The target was a polymerase nucleotidyl transferase domain-containing protein from Bacteroidota.

Target sequence: MMKLIEDKLNDIIVLCKVHQVKSIALFGSTAKDTMHENSDIDFLVQFSDKIEVLDYADNYFSLLEKLEKLMGKKIDLVSRKSLKNPVLIEEIDRSKVDLYAA

Starting nanobody, numbered sequentially along the chain: QVQLVESGGGLVQPGGSLRLSCVASGFFFSFDELLYMGWFRQAPGKEREGLSLIKAHDDGKTSYSDSVKGRFTISRDNAKNTVYLQMNSLKPEDTAVYYCVALLEGPEFDQLYWGQGTQVTVSS

All structures and outcomes described here were predicted by a model rather than measured, and real binding may differ.

Round 1 changed the binder's Tyr36 to Ser in CDR1 and Asp110 to Ala in CDR3, and the model judged the result less likely to bind than the start. Neither design could be placed reliably on the target, so no contact explained the difference. The starting design remained the current lead.

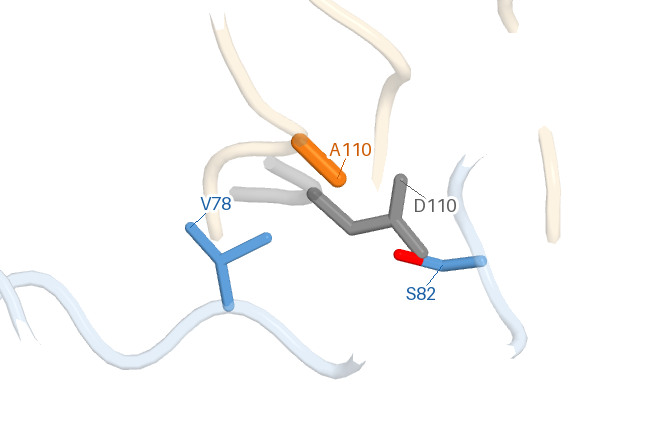
Binder Asp110 to Ala near target Val78 and Ser82, with the old side chain in gray, the new one in orange and target residues in blue. Here and below, any dashes link polar atoms that lie close in one sampled model; the text counts only contacts that most of the models share.

Round 2 combined Leu53 to Arg in the binder's CDR2 with Asp110 to Tyr, which lowered the predicted likelihood of binding. The pair added a positive charge and removed a negative one, but the binder's position was still uncertain and the two effects could not be separated.

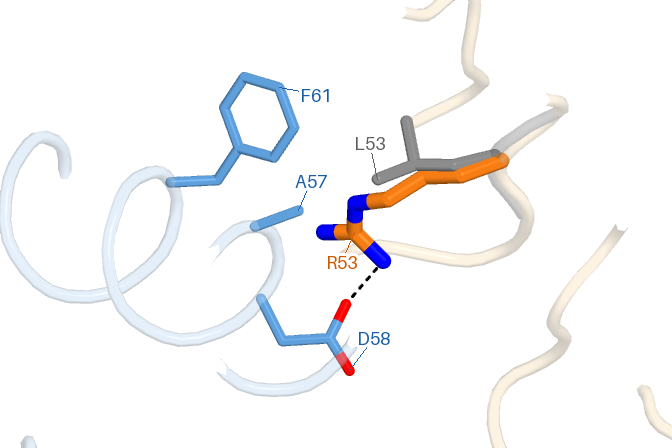
Binder Leu53 to Arg, with target Ala57, Asp58 and Phe61.

In round 3, binder Leu53 to Phe alone made binding less likely by the model. A larger, aromatic side chain was no substitute for leucine, though there was no dependable complex to show why.

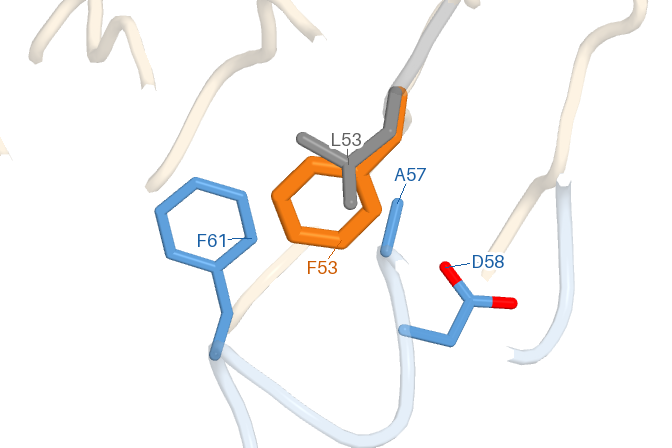
Binder Leu53 to Phe beside target Ala57, Asp58 and Phe61.

Round 4 tried binder Leu53 to Ile, and predicted binding again became less likely. Isoleucine matches leucine in size but branches closer to the backbone, which suggested a sensitivity to shape. The interface remained unresolved.

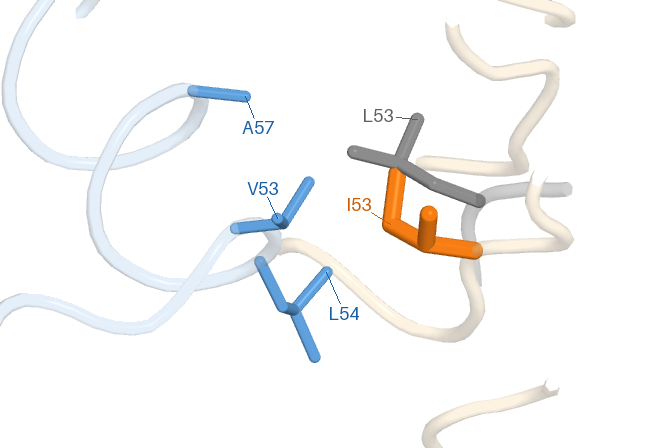
Binder Leu53 to Ile, with target Val53, Leu54 and Ala57.

Binder Leu53 to Tyr, in round 5, also came out less likely to bind in the model. Like phenylalanine, this bulky ring left the binder without a well-defined position, and leucine was retained.

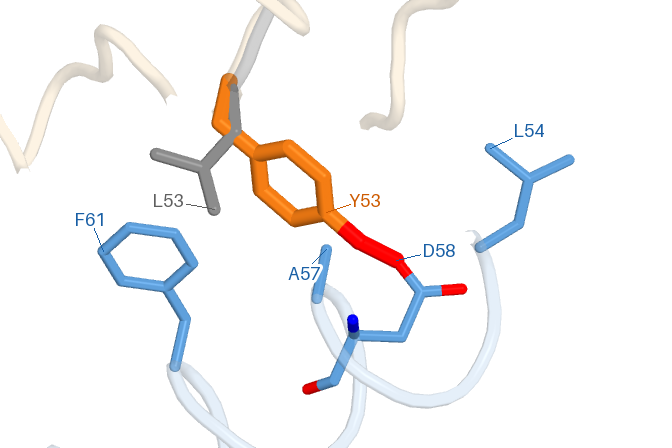
Binder Leu53 to Tyr near target Leu54, Ala57, Asp58 and Phe61.

Round 6 changed binder Tyr36 to Arg, and the modelled chance of binding fell. No contacts could be trusted, but this single substitution hinted that an aromatic ring suited the position better than a long, charged side chain.

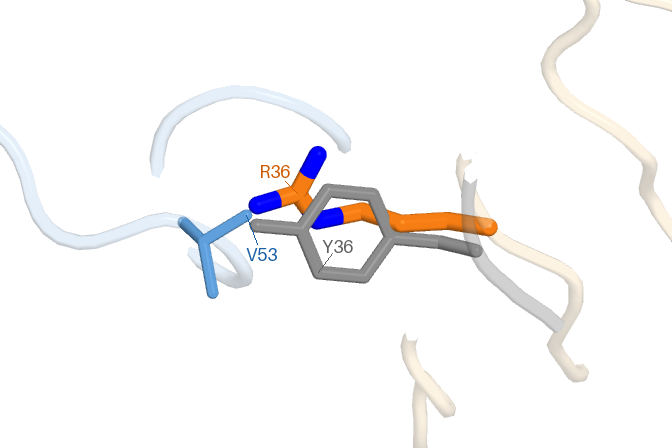
Binder Tyr36 to Arg beside target Val53.

Round 7 paired Tyr36 to Ile with Phe109 to Leu in the binder, giving a design predicted to be less likely to bind. Both substitutions exchanged rings for smaller aliphatic groups, and with the placement still doubtful, neither could be singled out. The starting design was still the current lead.

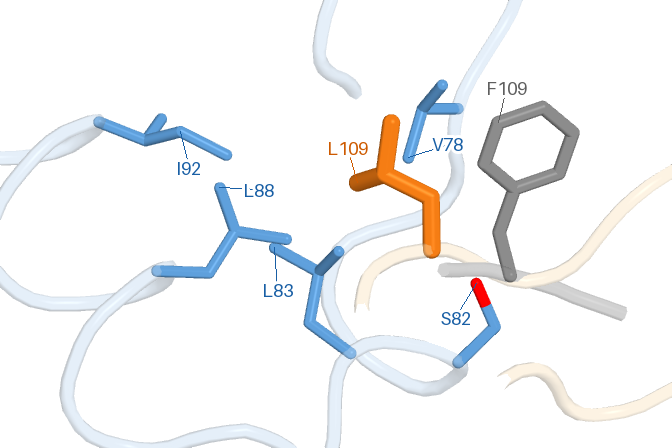
Binder Phe109 to Leu, with target Val78, Ser82, Leu83, Leu88 and Ile92.

Round 8 changed Gly106 to Glu in the binder's CDR3, and the model found this design more likely to bind. It now had a credible position on the target, although Glu106 itself only grazed target Lys84. Their opposite charges may have helped, but so faint a contact was a thin explanation. Replacing a flexible glycine may also have limited the shapes open to the loop. The Glu106 design became the current lead.

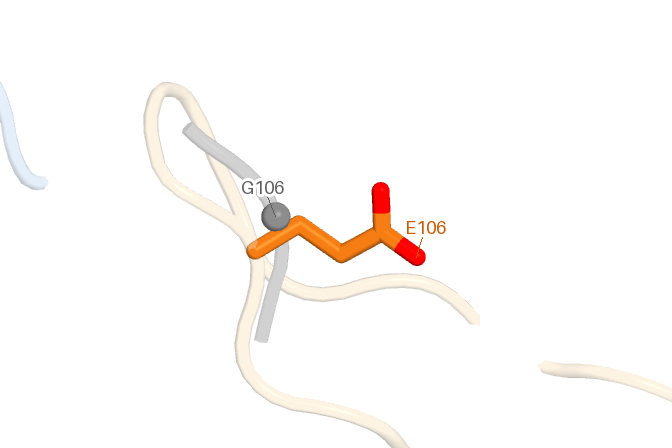
Binder Gly106 to Glu, with no target residue near enough to be drawn.

In round 9, Leu112 to His in the binder's CDR3 raised the predicted likelihood of binding. Leucine had rested against target Ala57 and Tyr60, whereas histidine lay against target Phe61, which binder Leu103 now reached as well. Elsewhere, binder Glu108 lost a backbone-to-backbone hydrogen bond with target Lys84 and a hydrogen bond to target Asn85, and binder Phe109 left target Ser82. Histidine's flat ring can sit well against phenylalanine, and the packing around target Phe61 apparently outweighed those losses. His112 was carried forward.

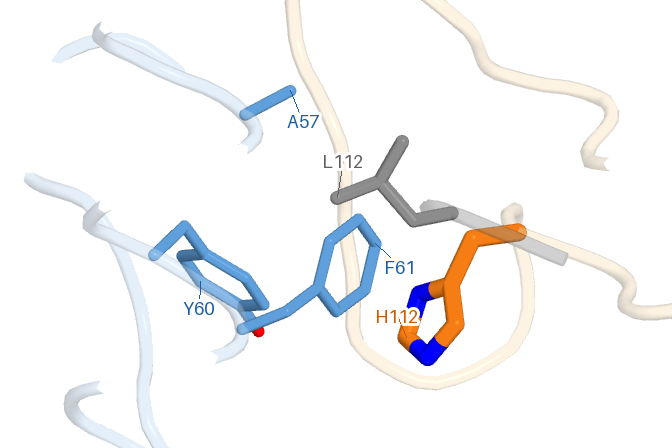
Binder Leu112 to His, with target Ala57, Tyr60 and Phe61.

Round 10 changed binder Leu53 to Val, leaving the design less likely to bind than the current lead, by the model. Valine touched target Val53 and Leu54 just as leucine had, but the binder shifted and its Leu103 came away from target Phe61. The shorter side chain may have kept its hydrophobic partners only at a cost to the fit elsewhere. Leucine stayed.

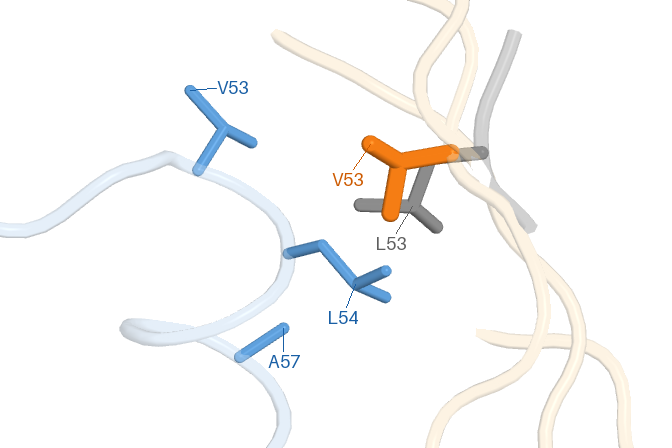
Binder Leu53 to Val near target Val53, Leu54 and Ala57.

Round 11 brought together Phe31 to Thr in the binder's CDR1 and Asp110 to Glu in its CDR3, and the modelled likelihood of binding was essentially unchanged. Neither position held a consistent contact with the target before or after, which fitted the neutral result. The pair was not kept.

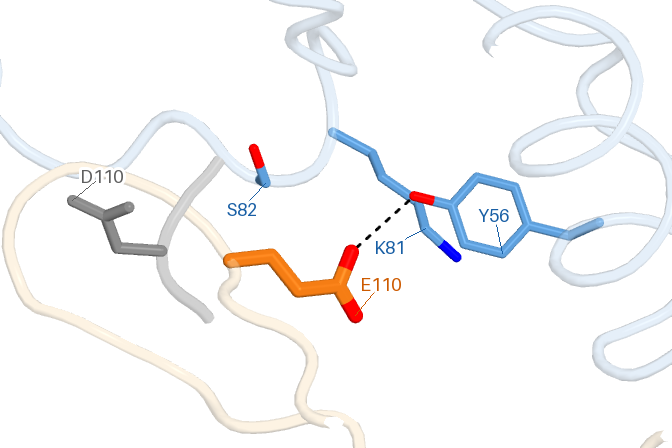
Binder Asp110 to Glu, with target Tyr56, Lys81 and Ser82.

With binder Glu106 to Tyr and His112 to Asp, the round 12 design was far less likely to bind according to the model. Glu106 had brushed target Ser82 and Lys84, while Tyr106 brushed only Ser82. Asp112 still met target Phe61, but the binder as a whole moved. A carboxylate is costly to strip of water and makes a poor partner for a hydrophobic ring, so Asp112 was a plausible cause, though losing Glu106 could also have mattered. Both substitutions were discarded.

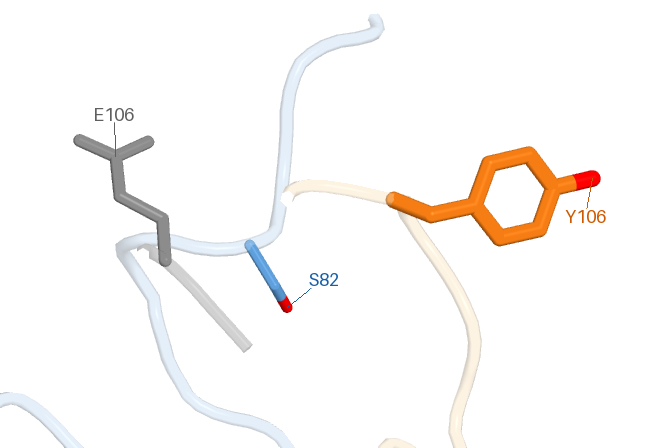
Binder Glu106 to Tyr beside target Ser82.

Round 13, binder Phe109 to His, left the design about as likely to bind as the current lead in the model. Phenylalanine had leaned on target Val78, and histidine found no lasting partner. That hydrophobic contact therefore seemed to contribute little. The current lead was unchanged.

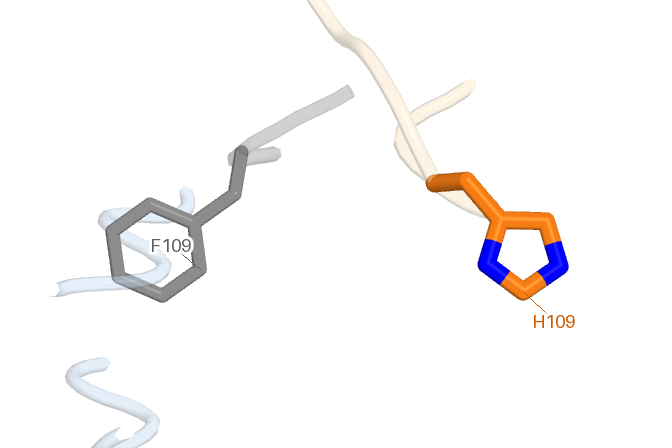
Binder Phe109 to His, with no target residue within drawing range.

Round 14 changed Pro107 to Asn in the binder's CDR3 and made no appreciable difference to the predicted chance of binding. Proline had sat against target Tyr56, while asparagine lay against target Lys81. One contact may have compensated for the other, and proline's rigidity did not appear essential. The substitution was not adopted.

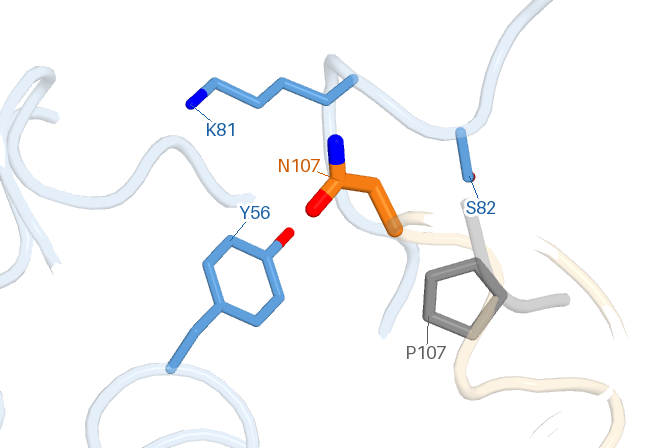
Binder Pro107 to Asn, with target Tyr56, Lys81 and Ser82.

Round 15 combined binder Tyr36 to Lys with Pro107 to Tyr, and the model rated binding less likely. Lys36 preserved the contact with target Val53, but put a charged side chain beside a nonpolar one. Tyr107 gave up target Tyr56 and only skimmed target Ser82 and Leu83. Since leaving Tyr56 had been tolerated in round 14 and Arg36 had fared poorly in round 6, the lysine was a reasonable suspect, although the bulk of Tyr107 could not be ruled out. Neither was kept.

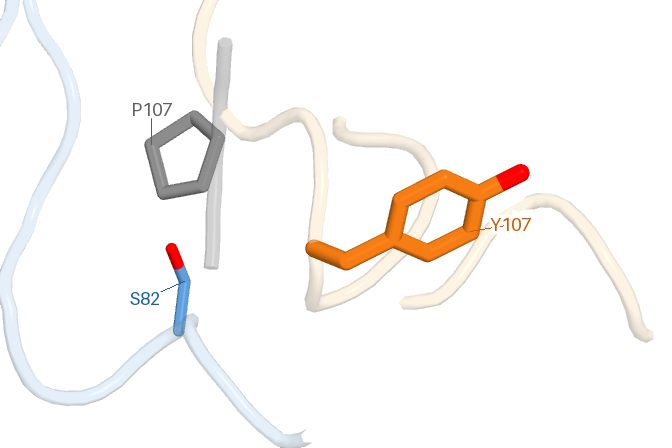
Binder Pro107 to Tyr near target Ser82.

In round 16, binder Glu108 to Ile and Phe109 to Ala together made the design more likely to bind, by the model. Glu108 had scarcely reached target Ser82, whereas Ile108 settled against target Tyr56. Ala109 gave up phenylalanine's contact with target Val78 and lightly touched target Tyr60. Isoleucine offered a nonpolar surface suited to a tyrosine ring, and removing a neighbor that had seemed dispensable in round 13 may have made room for it. Neither substitution was tested alone, and both entered the current lead.

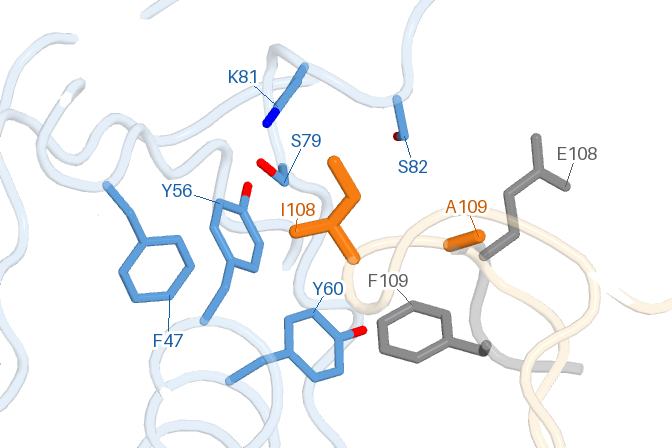
Binder Glu108 to Ile and Phe109 to Ala, with target Phe47, Tyr56, Tyr60, Ser79, Lys81 and Ser82.

Round 17 changed binder Leu53 to Thr and Pro107 to Gly, and binding became far less likely in the prediction. Leu53 had rested on target Val53 and Leu54, and Pro107 on target Tyr56, but the variant could no longer be placed with confidence. Threonine probably offered too short and polar a side chain for that hydrophobic patch, while glycine may have loosened CDR3. Their shares were unknown, and both were dropped.

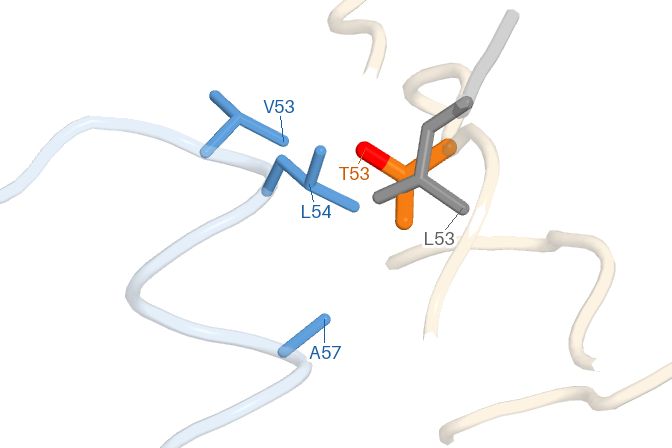
Binder Leu53 to Thr, with target Val53, Leu54 and Ala57.

Round 18 repeated binder Leu53 to Ile, now in the current lead, and the model again found it less likely to bind. Isoleucine maintained the contacts with target Val53 and Leu54, and binder Glu106 gained packing against target Lys84, so the contacts did not account for the decline. As with valine and threonine, branching next to the backbone may have suited this site poorly. Leucine was retained.

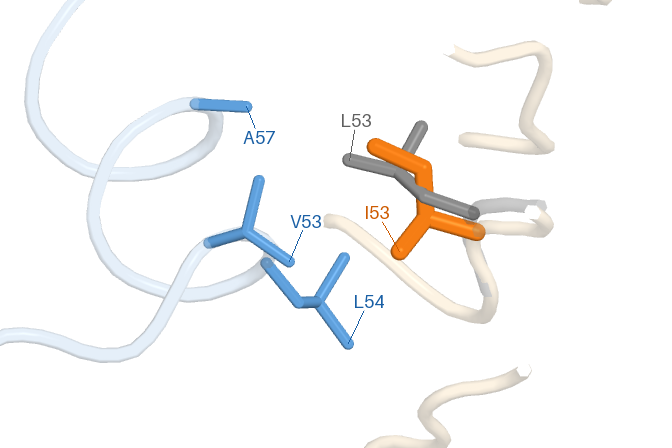
Binder Leu53 to Ile beside target Val53, Leu54 and Ala57.

Round 19 paired binder Tyr36 to Trp with Pro107 to Asp, and the predicted likelihood of binding rose. Tryptophan kept the contact with target Val53 and may have covered it better with its broader ring, consistent with the setbacks in every design carrying Ser, Arg, Ile or Lys there. Asp107 left target Tyr56 and made only a glancing contact with target Ser82. It may have benefited from the target's nearby lysines, but no salt bridge to them appeared. The gain belonged to the pair, and both were kept.

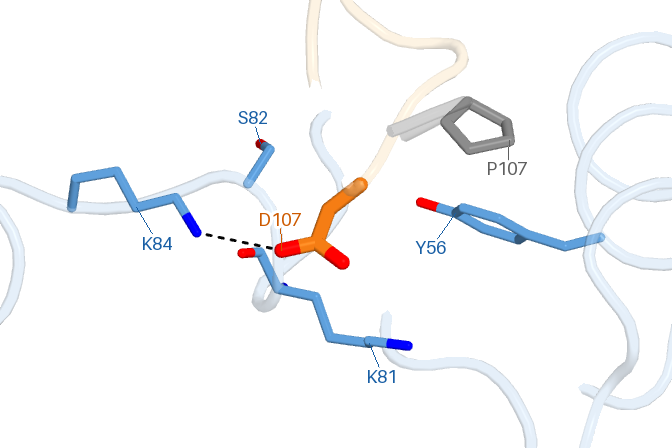
Binder Pro107 to Asp, with target Tyr56, Lys81, Ser82 and Lys84.

The round 19 design was the best overall and, by the model, far more likely to bind than the start. It carried Tyr36 to Trp, Gly106 to Glu, Pro107 to Asp, Glu108 to Ile, Phe109 to Ala and Leu112 to His.

Final sequence: QVQLVESGGGLVQPGGSLRLSCVASGFFFSFDELLWMGWFRQAPGKEREGLSLIKAHDDGKTSYSDSVKGRFTISRDNAKNTVYLQMNSLKPEDTAVYYCVALLEEDIADQHYWGQGTQVTVSS

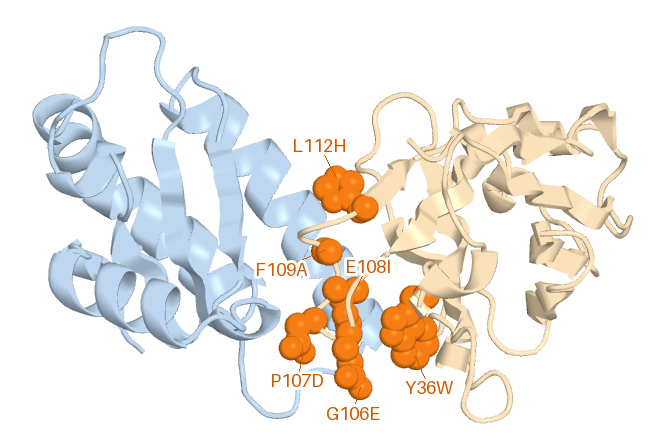
The whole final complex, with the target in pale blue, the binder in pale orange and side chains that differ from the start as orange spheres.

The final interface, predicted with moderate confidence, centered on a helical, largely hydrophobic surface of the target. Target Phe61 was surrounded by the binder's CDR3 residues Val101, Leu103 and His112 and its framework residues Phe40 and Trp114, with Phe40 also lying against target Ala57 and Asp58. Binder Trp36 met target Val53, and binder Leu53 covered target Val53 and Leu54. Along CDR3, Ile108, Ala109 and Asp110 rested on target Tyr56, Tyr60 and Val78, respectively. The framework added a salt bridge from binder Glu47 to target Lys66 and a hydrogen bond from the backbone of binder Gly50 to target Asp58, though no round tested the framework positions.

For this target, the predictions favored a binder that enclosed target Phe61 with rings and nonpolar side chains, including histidine at binder position 112. They favored leucine at binder position 53 over every replacement tried, and glutamate over glycine at 106. On the evidence of paired substitutions, they also favored a large aromatic at binder position 36 and a hydrophobic side chain at 108 next to a small one at 109. Binder positions 31, 107 and 110 tolerated some polar substitutions. The changes to avoid, by the model, were beta-branched or aromatic residues at binder position 53, positive charge at 36 and, less certainly, aspartate at 112 against target Phe61.